# Side-chain recognition between a minibinder and a bacterial leucine-rich repeat protein

The target was a bacterial leucine-rich repeat domain-containing protein, possibly a single domain of a longer chain. Its site comprised a strand, a neighbouring helical stretch and surrounding loops, mixing hydrophobic side chains with many acidic ones.

Target sequence: MSCAKFCNAQLPELEHLELWLGIEDYGSDTTVDDLQPILTDRLFPKLRYLGLRDSEIADRIAIALADAPVLEQIKVLDLSLGTLRDVGAEALLNNPAIAQLEKLDIHHHYVSDELVTRLEELGIELDASDRQEEEEYGDESYFYVAVSE

Starting minibinder, 71 residues: QSKRRKRKIRLILKINGEVIMSLKDATYDEGSPLPLQANLQSLKLKPENPTATYTDKSGDSLTFEMEELDN

Co-folded model of the target and the binder:
Amino acid sequence: MSCAKFCNAQLPELEHLELWLGIEDYGSDTTVDDLQPILTDRLFPKLRYLGLRDSEIADRIAIALADAPVLEQIKVLDLSLGTLRDVGAEALLNNPAIAQLEKLDIHHHYVSDELVTRLEELGIELDASDRQEEEEYGDESYFYVAVSE
Amino acid sequence: QSKRRKRKIRLILKINGEVIMSLKDATYDEGSPLPLQANLQSLKLKPENPTATYTDKSGDSLTFEMEELDN
């Protein structure tokens, strides 16, 4: 193992990192790939809270988190204010580390009541308030992030 | 009509001056600072002040930088 660049306890006191992403979903994983250093490289040894908020790619982020080392480290995951739907919620439920969180915050979401119930059954603190309904226009469904100030 | 519109940006994170992440498809809502937090310290980016830094007690720094892509 070679980690000379990051083994010197860089940012040894960082416990809380929050990003408001505003990312639009163009059907590609390249933007989620850009997040991999935060998800996989264990850059912040004391990180407890990770917020990746206000994102149209919330499902893709959740899928990436479902296999990511950072989920085993943090205690609070915040995917709120985005377009999280069932595919993302189900991906999180498939990783046993999700049950080790102290809190999951997904408020403002499109997750079905069935999957919210499954998340509640984990026994962790859950903020799944403000469930949204998709807008349908013609053959298309529309999902919106929360409007920021 | 409002001045508000989305601007395409690259969000760059640096530790002690070295780039660790470059997020190329982020957006910025014109007129509203981009909110970020490191250890509950609010760090807000906008085009006229596109860089913000959190420094911990050890002297290590995490820098957030926005770079506009819309021209």

Every structure and binding outcome described here was computed, and none came from experiment. Each design was made from, and compared with, the current lead, initially the starting minibinder. Substitutions always refer to the binder.

## Met21→Tyr/Asn39→His/Ser61→Lys

The predicted effect was strongly negative, and no reliable binding mode emerged. Binder Met21 had rested against the target's helical Asp34, Leu35, Pro37 and Ile38, while loop residue Asn39 had hydrogen-bonded to the backbone of target Glu13, Glu15 and His16. Rigid rings may have suited neither place. Binder Ser61 had been peripheral.

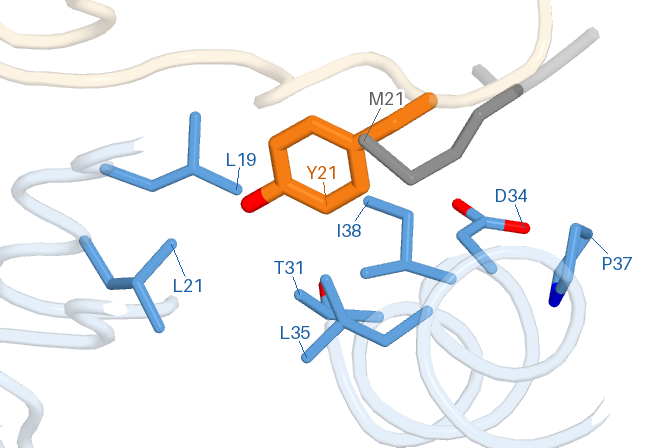
Met21→Tyr beside target Asp34, Leu35, Pro37 and Ile38, with the old side chain gray, the new one orange and target residues blue. These views use one predicted model apiece and draw its polar contacts as dashes; the discussion ignores those that don't recur across predictions.

## Lys24→Tyr/Leu36→Ile/Gln37→Leu

This design was expected to be a much weaker binder. In a displaced complex, the binder's Tyr24 met target Asp29 and Thr30, giving up the lysine's salt bridge and backbone hydrogen bond to Asp34. On the binder's fourth strand, Ile36 lost target Leu19, and Leu37 lost the hydrogen bonds to target His16 and Glu18.

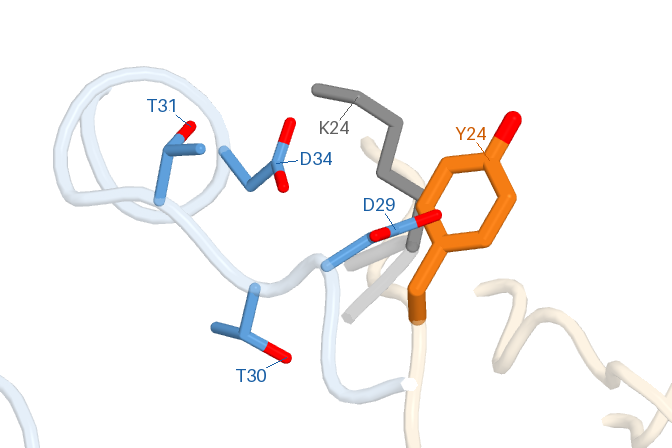
Lys24→Tyr near target Asp29, Thr30, Thr31 and Asp34.

## Arg4→Phe/Glu18→Asp/Leu36→Lys

These substitutions were predicted to destabilize the complex severely, leaving its geometry uncertain. Of the replaced residues, only binder Leu36 had made a persistent contact, with target Leu19. A charge at that hydrophobic contact was a plausible cause.

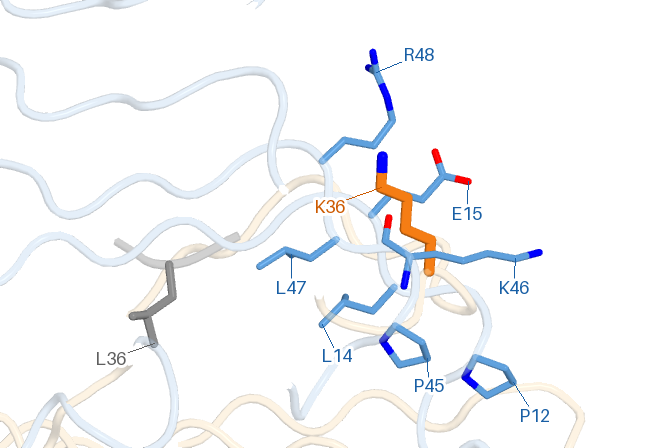
Leu36→Lys, overlaid on the earlier design's pose, with target Leu14, Glu15, Lys46 and Leu47.

## Ile15→Pro/Ala38→Asn

A large negative effect was predicted, with no dependable placement of the binder. Its Ile15 had lain against target Gln10, Leu11 and Phe44, whereas its Ala38 had only grazed Leu14 and His16. Proline lacks a backbone amide hydrogen and may have disrupted the binder's first strand.

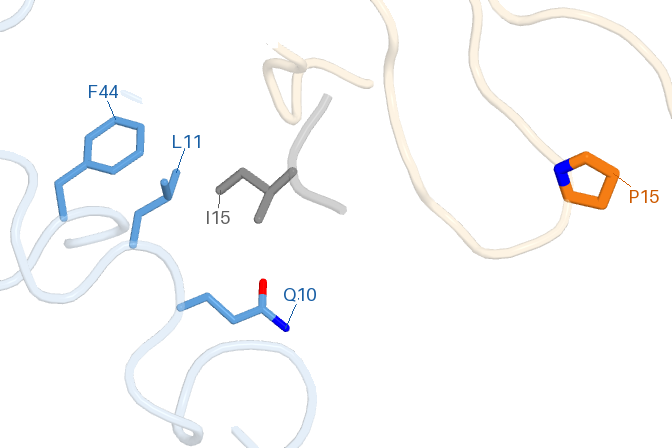
Ile15→Pro, overlaid on the earlier design's pose, near target Gln10, Leu11 and Phe44.

## Lys6→Asn/Leu23→Ala/Lys24→Arg

Much weaker binding was expected, and the model gave no trustworthy complex. Binder Leu23, on the second strand, had nestled among target Ile23, Thr31 and Leu35, a space alanine would probably underfill. Arginine preserved the charge that had paired with target Asp34, and binder Lys6 had made only glancing contact.

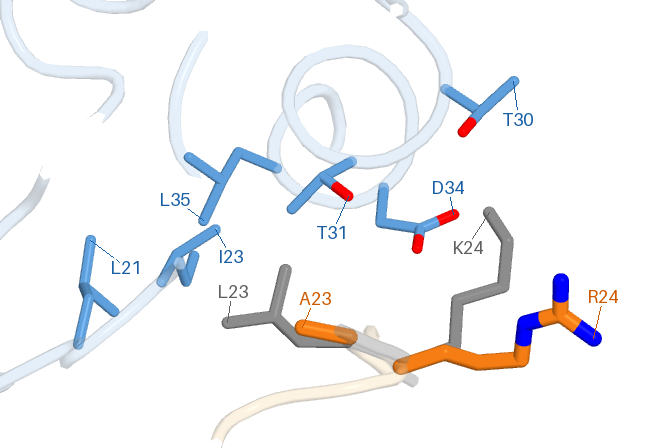
Leu23→Ala/Lys24→Arg, overlaid on the earlier design's pose, near target Ile23, Thr31, Asp34 and Leu35.

## Leu40→Met/Leu62→Phe

The pair was predicted to be strongly destabilizing, and the binder's position could not be established. Its Leu40 had contacted target His16, and its Leu62 target Leu11. Both replacements were hydrophobic, so shape may have been the difficulty.

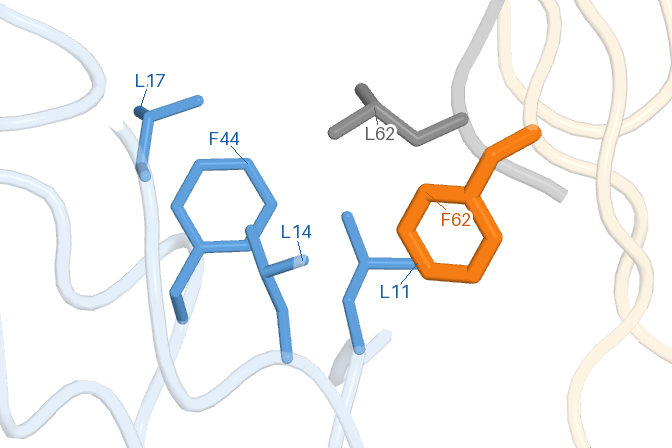
Leu62→Phe among target Leu11, Leu14, Leu17 and Phe44.

## Pro35→Arg/Ser58→Asp

The predicted effect was positive, and this design became the current lead. Binder Arg35 retained proline's contact with target Trp20 and added a backbone-to-backbone hydrogen bond to it. Supplying an amide hydrogen probably extended the pairing between binder and target strands. Binder Asp58 traded a contact with target Pro12 for an awkward proximity to acidic Glu13, although binder Lys57 now formed a salt bridge with that glutamate.

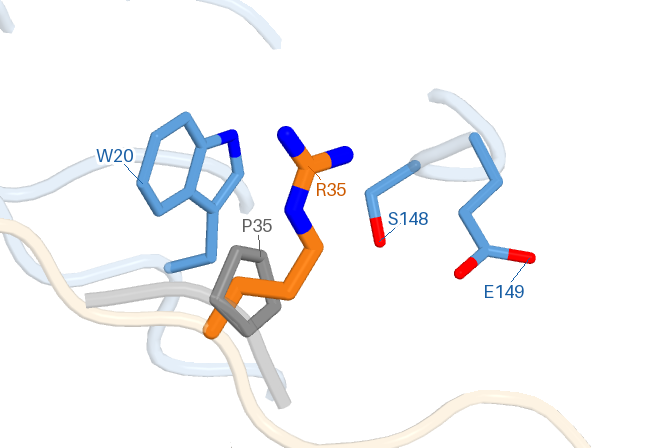
Pro35→Arg with target Trp20, Ser148 and Glu149.

## Ser32→Lys/Gln37→Lys/Leu43→Phe

Expected to be a stronger binder, this design took over as the current lead. Binder Lys32 formed a salt bridge with target Asp54, which serine had not reached. Binder Lys37 kept the backbone bond to target Glu18 and lay along both His16 and Glu18, while binder Phe43 stayed off the interface. Added positive charge plausibly suited the acidic surface, but no single substitution could be credited.

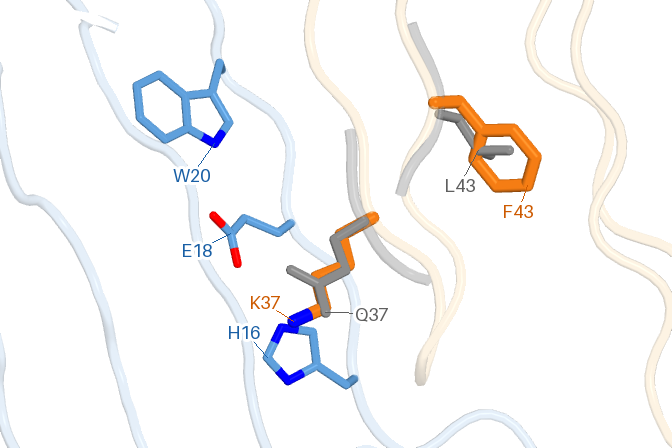
Gln37→Lys/Leu43→Phe with target His16, Glu18 and Trp20.

## Ile15→Phe/Val19→Glu/Leu40→Ser

The combination was predicted to stabilize the complex and was carried forward in the current lead. Binder Ile15 had by then been touching target Ala9, Gln10 and Leu43; phenylalanine instead covered Leu11 and Pro12, a nonpolar surface suited to a ring. Binder positions 19 and 40 had no lasting target contact before or after. Elsewhere, binder Met21 gained target Leu43 and binder Arg35 gained target Glu149, although some other hydrophobic contacts lapsed.

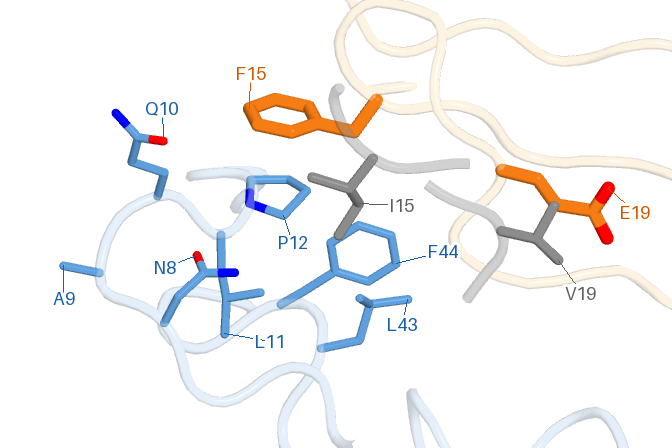
Ile15→Phe/Val19→Glu with target Gln10, Leu11, Pro12 and Leu43.

## Arg4→Tyr/Thr27→Tyr/Arg35→Glu

This design was expected to be a weaker binder than the current lead. Binder Glu35 kept the backbone bond to target Trp20 but lost arginine's salt bridge and hydrogen bond to Glu149, making charge reversal a likely contributor. Binder Tyr27 spread over target Gly22, Ile23 and Glu24 without rescuing the design, and Tyr4 remained outside the interface.

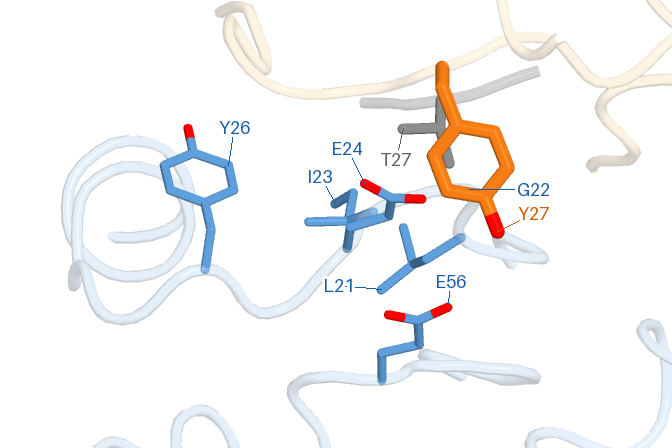
Thr27→Tyr near target Gly22, Ile23 and Glu24.

## Met21→Gly/Asp25→Glu/Arg35→His

The predicted effect was markedly negative, and the binder moved on the target. Its Gly21 had no side chain to cover target Pro37, Ile38 and Leu43, and its Glu25 lost the contact with Thr30. Binder His35 still hydrogen-bonded to target Glu149 but formed no salt bridge. Emptying the hydrophobic patch probably added to that loss.

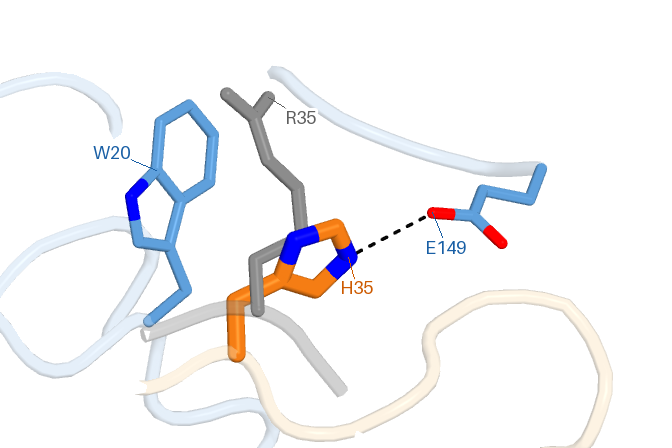
Arg35→His with target Trp20 and Glu149.

## Thr27→Ile/Lys32→Ser/Lys37→Arg

Predicted binding was essentially unchanged, so the current lead stayed. Binder Ile27 lost the hydrogen bond to the backbone of target Gly22, and Ser32 lost the salt bridge to target Asp54, while Arg37 gained one with target Glu18. Either these changes offset one another or each mattered little.

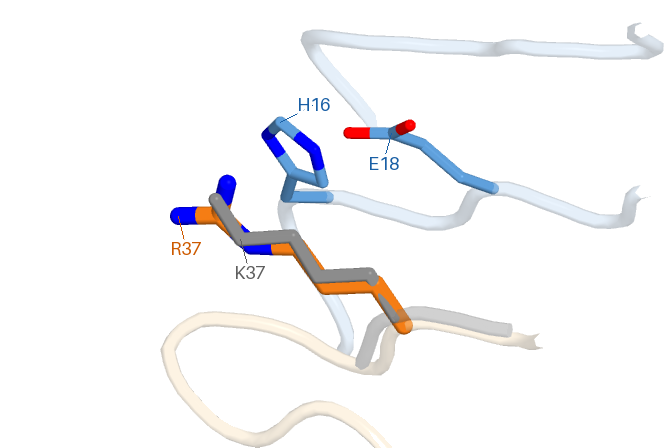
Lys37→Arg beside target His16 and Glu18.

## Lys8→Met/Ser22→Thr/Ala38→Tyr

Substantial destabilization was predicted. Binder Met8 lost a faint contact with target Tyr26, Thr22 skimmed target Asp34 as serine had, and Tyr38 made fuller contact with target Leu14 than alanine. These modest differences did not explain the outcome.

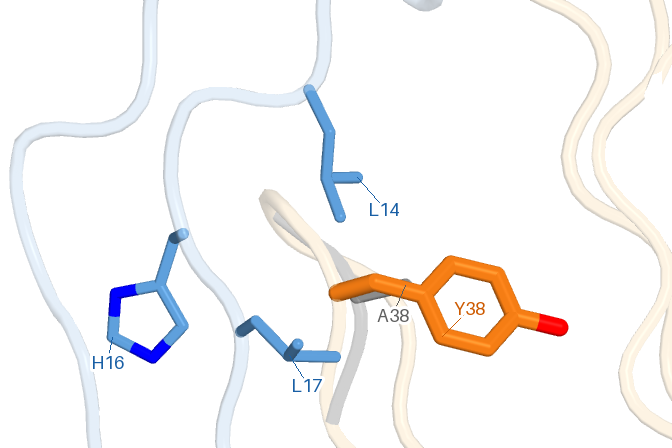
Ala38→Tyr near target Leu14, His16 and Leu17.

## Phe15→Tyr/Lys24→Arg

The predicted effect was neutral, and neither substitution was kept. Binder Tyr15 covered target Leu11 and Pro12 as phenylalanine had. Binder Arg24 preserved the salt bridge and backbone bond to target Asp34 and also touched Thr30, consistent with conservative exchanges at both positions.

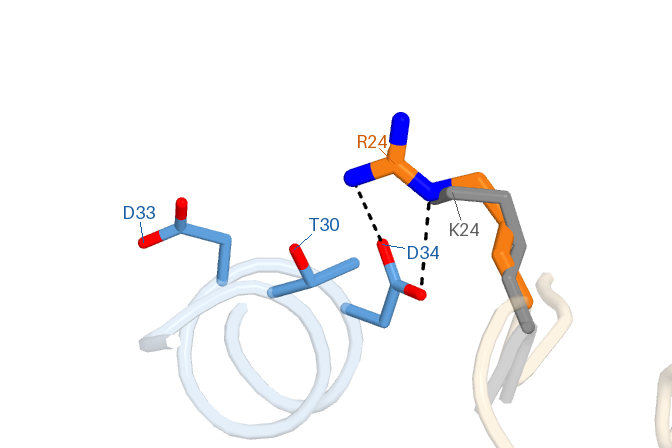
Lys24→Arg with target Thr30, Asp33 and Asp34.

## Ile20→Val/Leu23→Glu/Arg35→Gln

A far weaker binder was expected, and the binding geometry changed. Binder Val20 left target Leu43 and Phe44 for Phe6. Binder Glu23 hydrogen-bonded to target Thr31, but abandoned Leu35 and brought a like charge near Asp34. Binder Gln35 held target Trp20 but not Glu149. Hydrophobic and electrostatic fit probably both suffered.

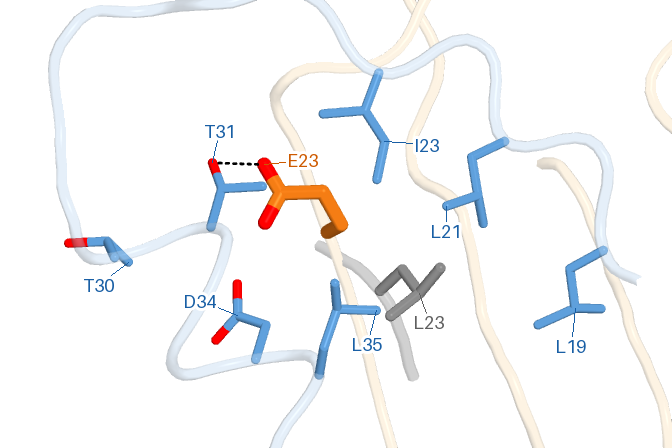
Leu23→Glu among target Ile23, Thr31, Asp34 and Leu35.

## Lys24→Asp/Arg35→Lys/Lys37→Arg

These substitutions were predicted to leave stability about the same, and the current lead was retained. Binder Lys35 maintained the salt bridge to target Glu149, and Arg37 added one to target Glu18. Binder Asp24 kept its backbone bond to target Asp34 despite now facing a like charge. The lysine's salt bridge there therefore seemed dispensable, or was compensated by the new one.

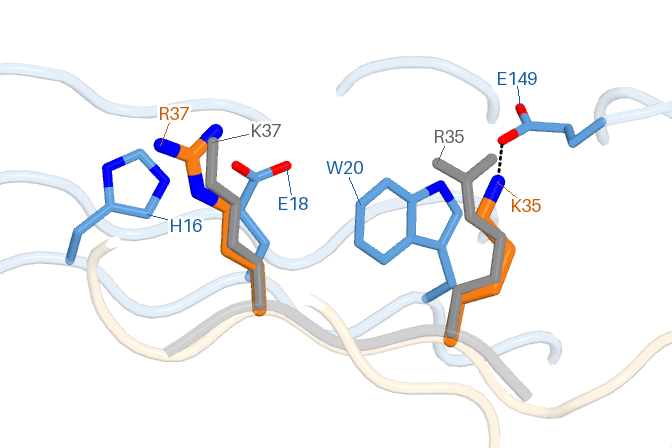
Arg35→Lys/Lys37→Arg with target His16, Glu18, Trp20 and Glu149.

## Phe15→Leu/Ser22→Gly/Leu23→Val

The predicted effect was negative. Binder Leu15 touched target Ala9, Gln10 and Leu11 but missed Pro12, and the shorter Val23 only brushed target Asp34 and Leu35, where leucine had sat firmly. Binder Gly22 remained marginal to the interface, though it may have loosened its strand. Reduced hydrophobic coverage was a reasonable explanation.

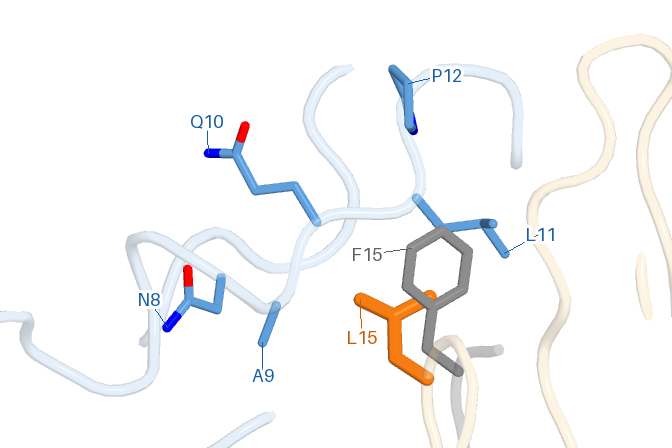
Phe15→Leu near target Ala9, Gln10, Leu11 and Pro12.

## The final design

The best design overall carried Ile15→Phe/Val19→Glu/Ser32→Lys/Pro35→Arg/Gln37→Lys/Leu40→Ser/Leu43→Phe/Ser58→Asp. It was expected to be a much stronger binder than the starting sequence, and its interface was modelled with confidence.

Final sequence: QSKRRKRKIRLILKFNGEEIMSLKDATYDEGKPLRLKANSQSFKLKPENPTATYTDKDGDSLTFEMEELDN

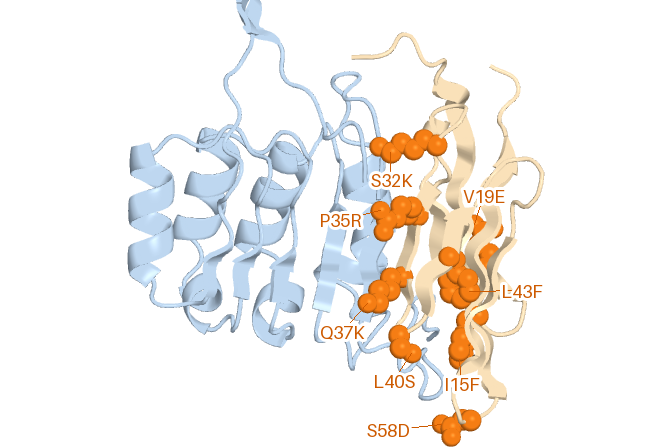
The whole final complex, with the target pale blue, the binder pale orange and side chains differing from the start as orange spheres.

## What the target wants from a binder

Because substitutions always came in groups, preferences at single positions remained inferences. The predictions favored a binder strand paired with the target's, through backbone hydrogen bonds from binder positions 35, 37 and 39 to target Trp20, Glu18 and His16. Position 35 fared best with arginine or lysine, which reached target Glu149. Position 37 accepted either basic residue, and Asn39 supplied further bonds to the target backbone.

They also favored well-fitted hydrophobic side chains on the binder: phenylalanine or tyrosine at 15 over target Leu11 and Pro12, Ile20 against target Leu43 and Phe44, and Met21 and Leu23 against the target helix around Leu35 and Ile38. Charge at binder positions 24 and 32 appeared more negotiable.

The changes to avoid were those recurring or most suspect in designs with weaker predicted binding: proline at binder positions 15 or 35, loss of the basic side chain at 35, smaller or acidic residues at 23, and glycine or tyrosine at 21. Replacing binder Leu36 or enlarging Ala38 also accompanied large predicted losses, for less certain reasons.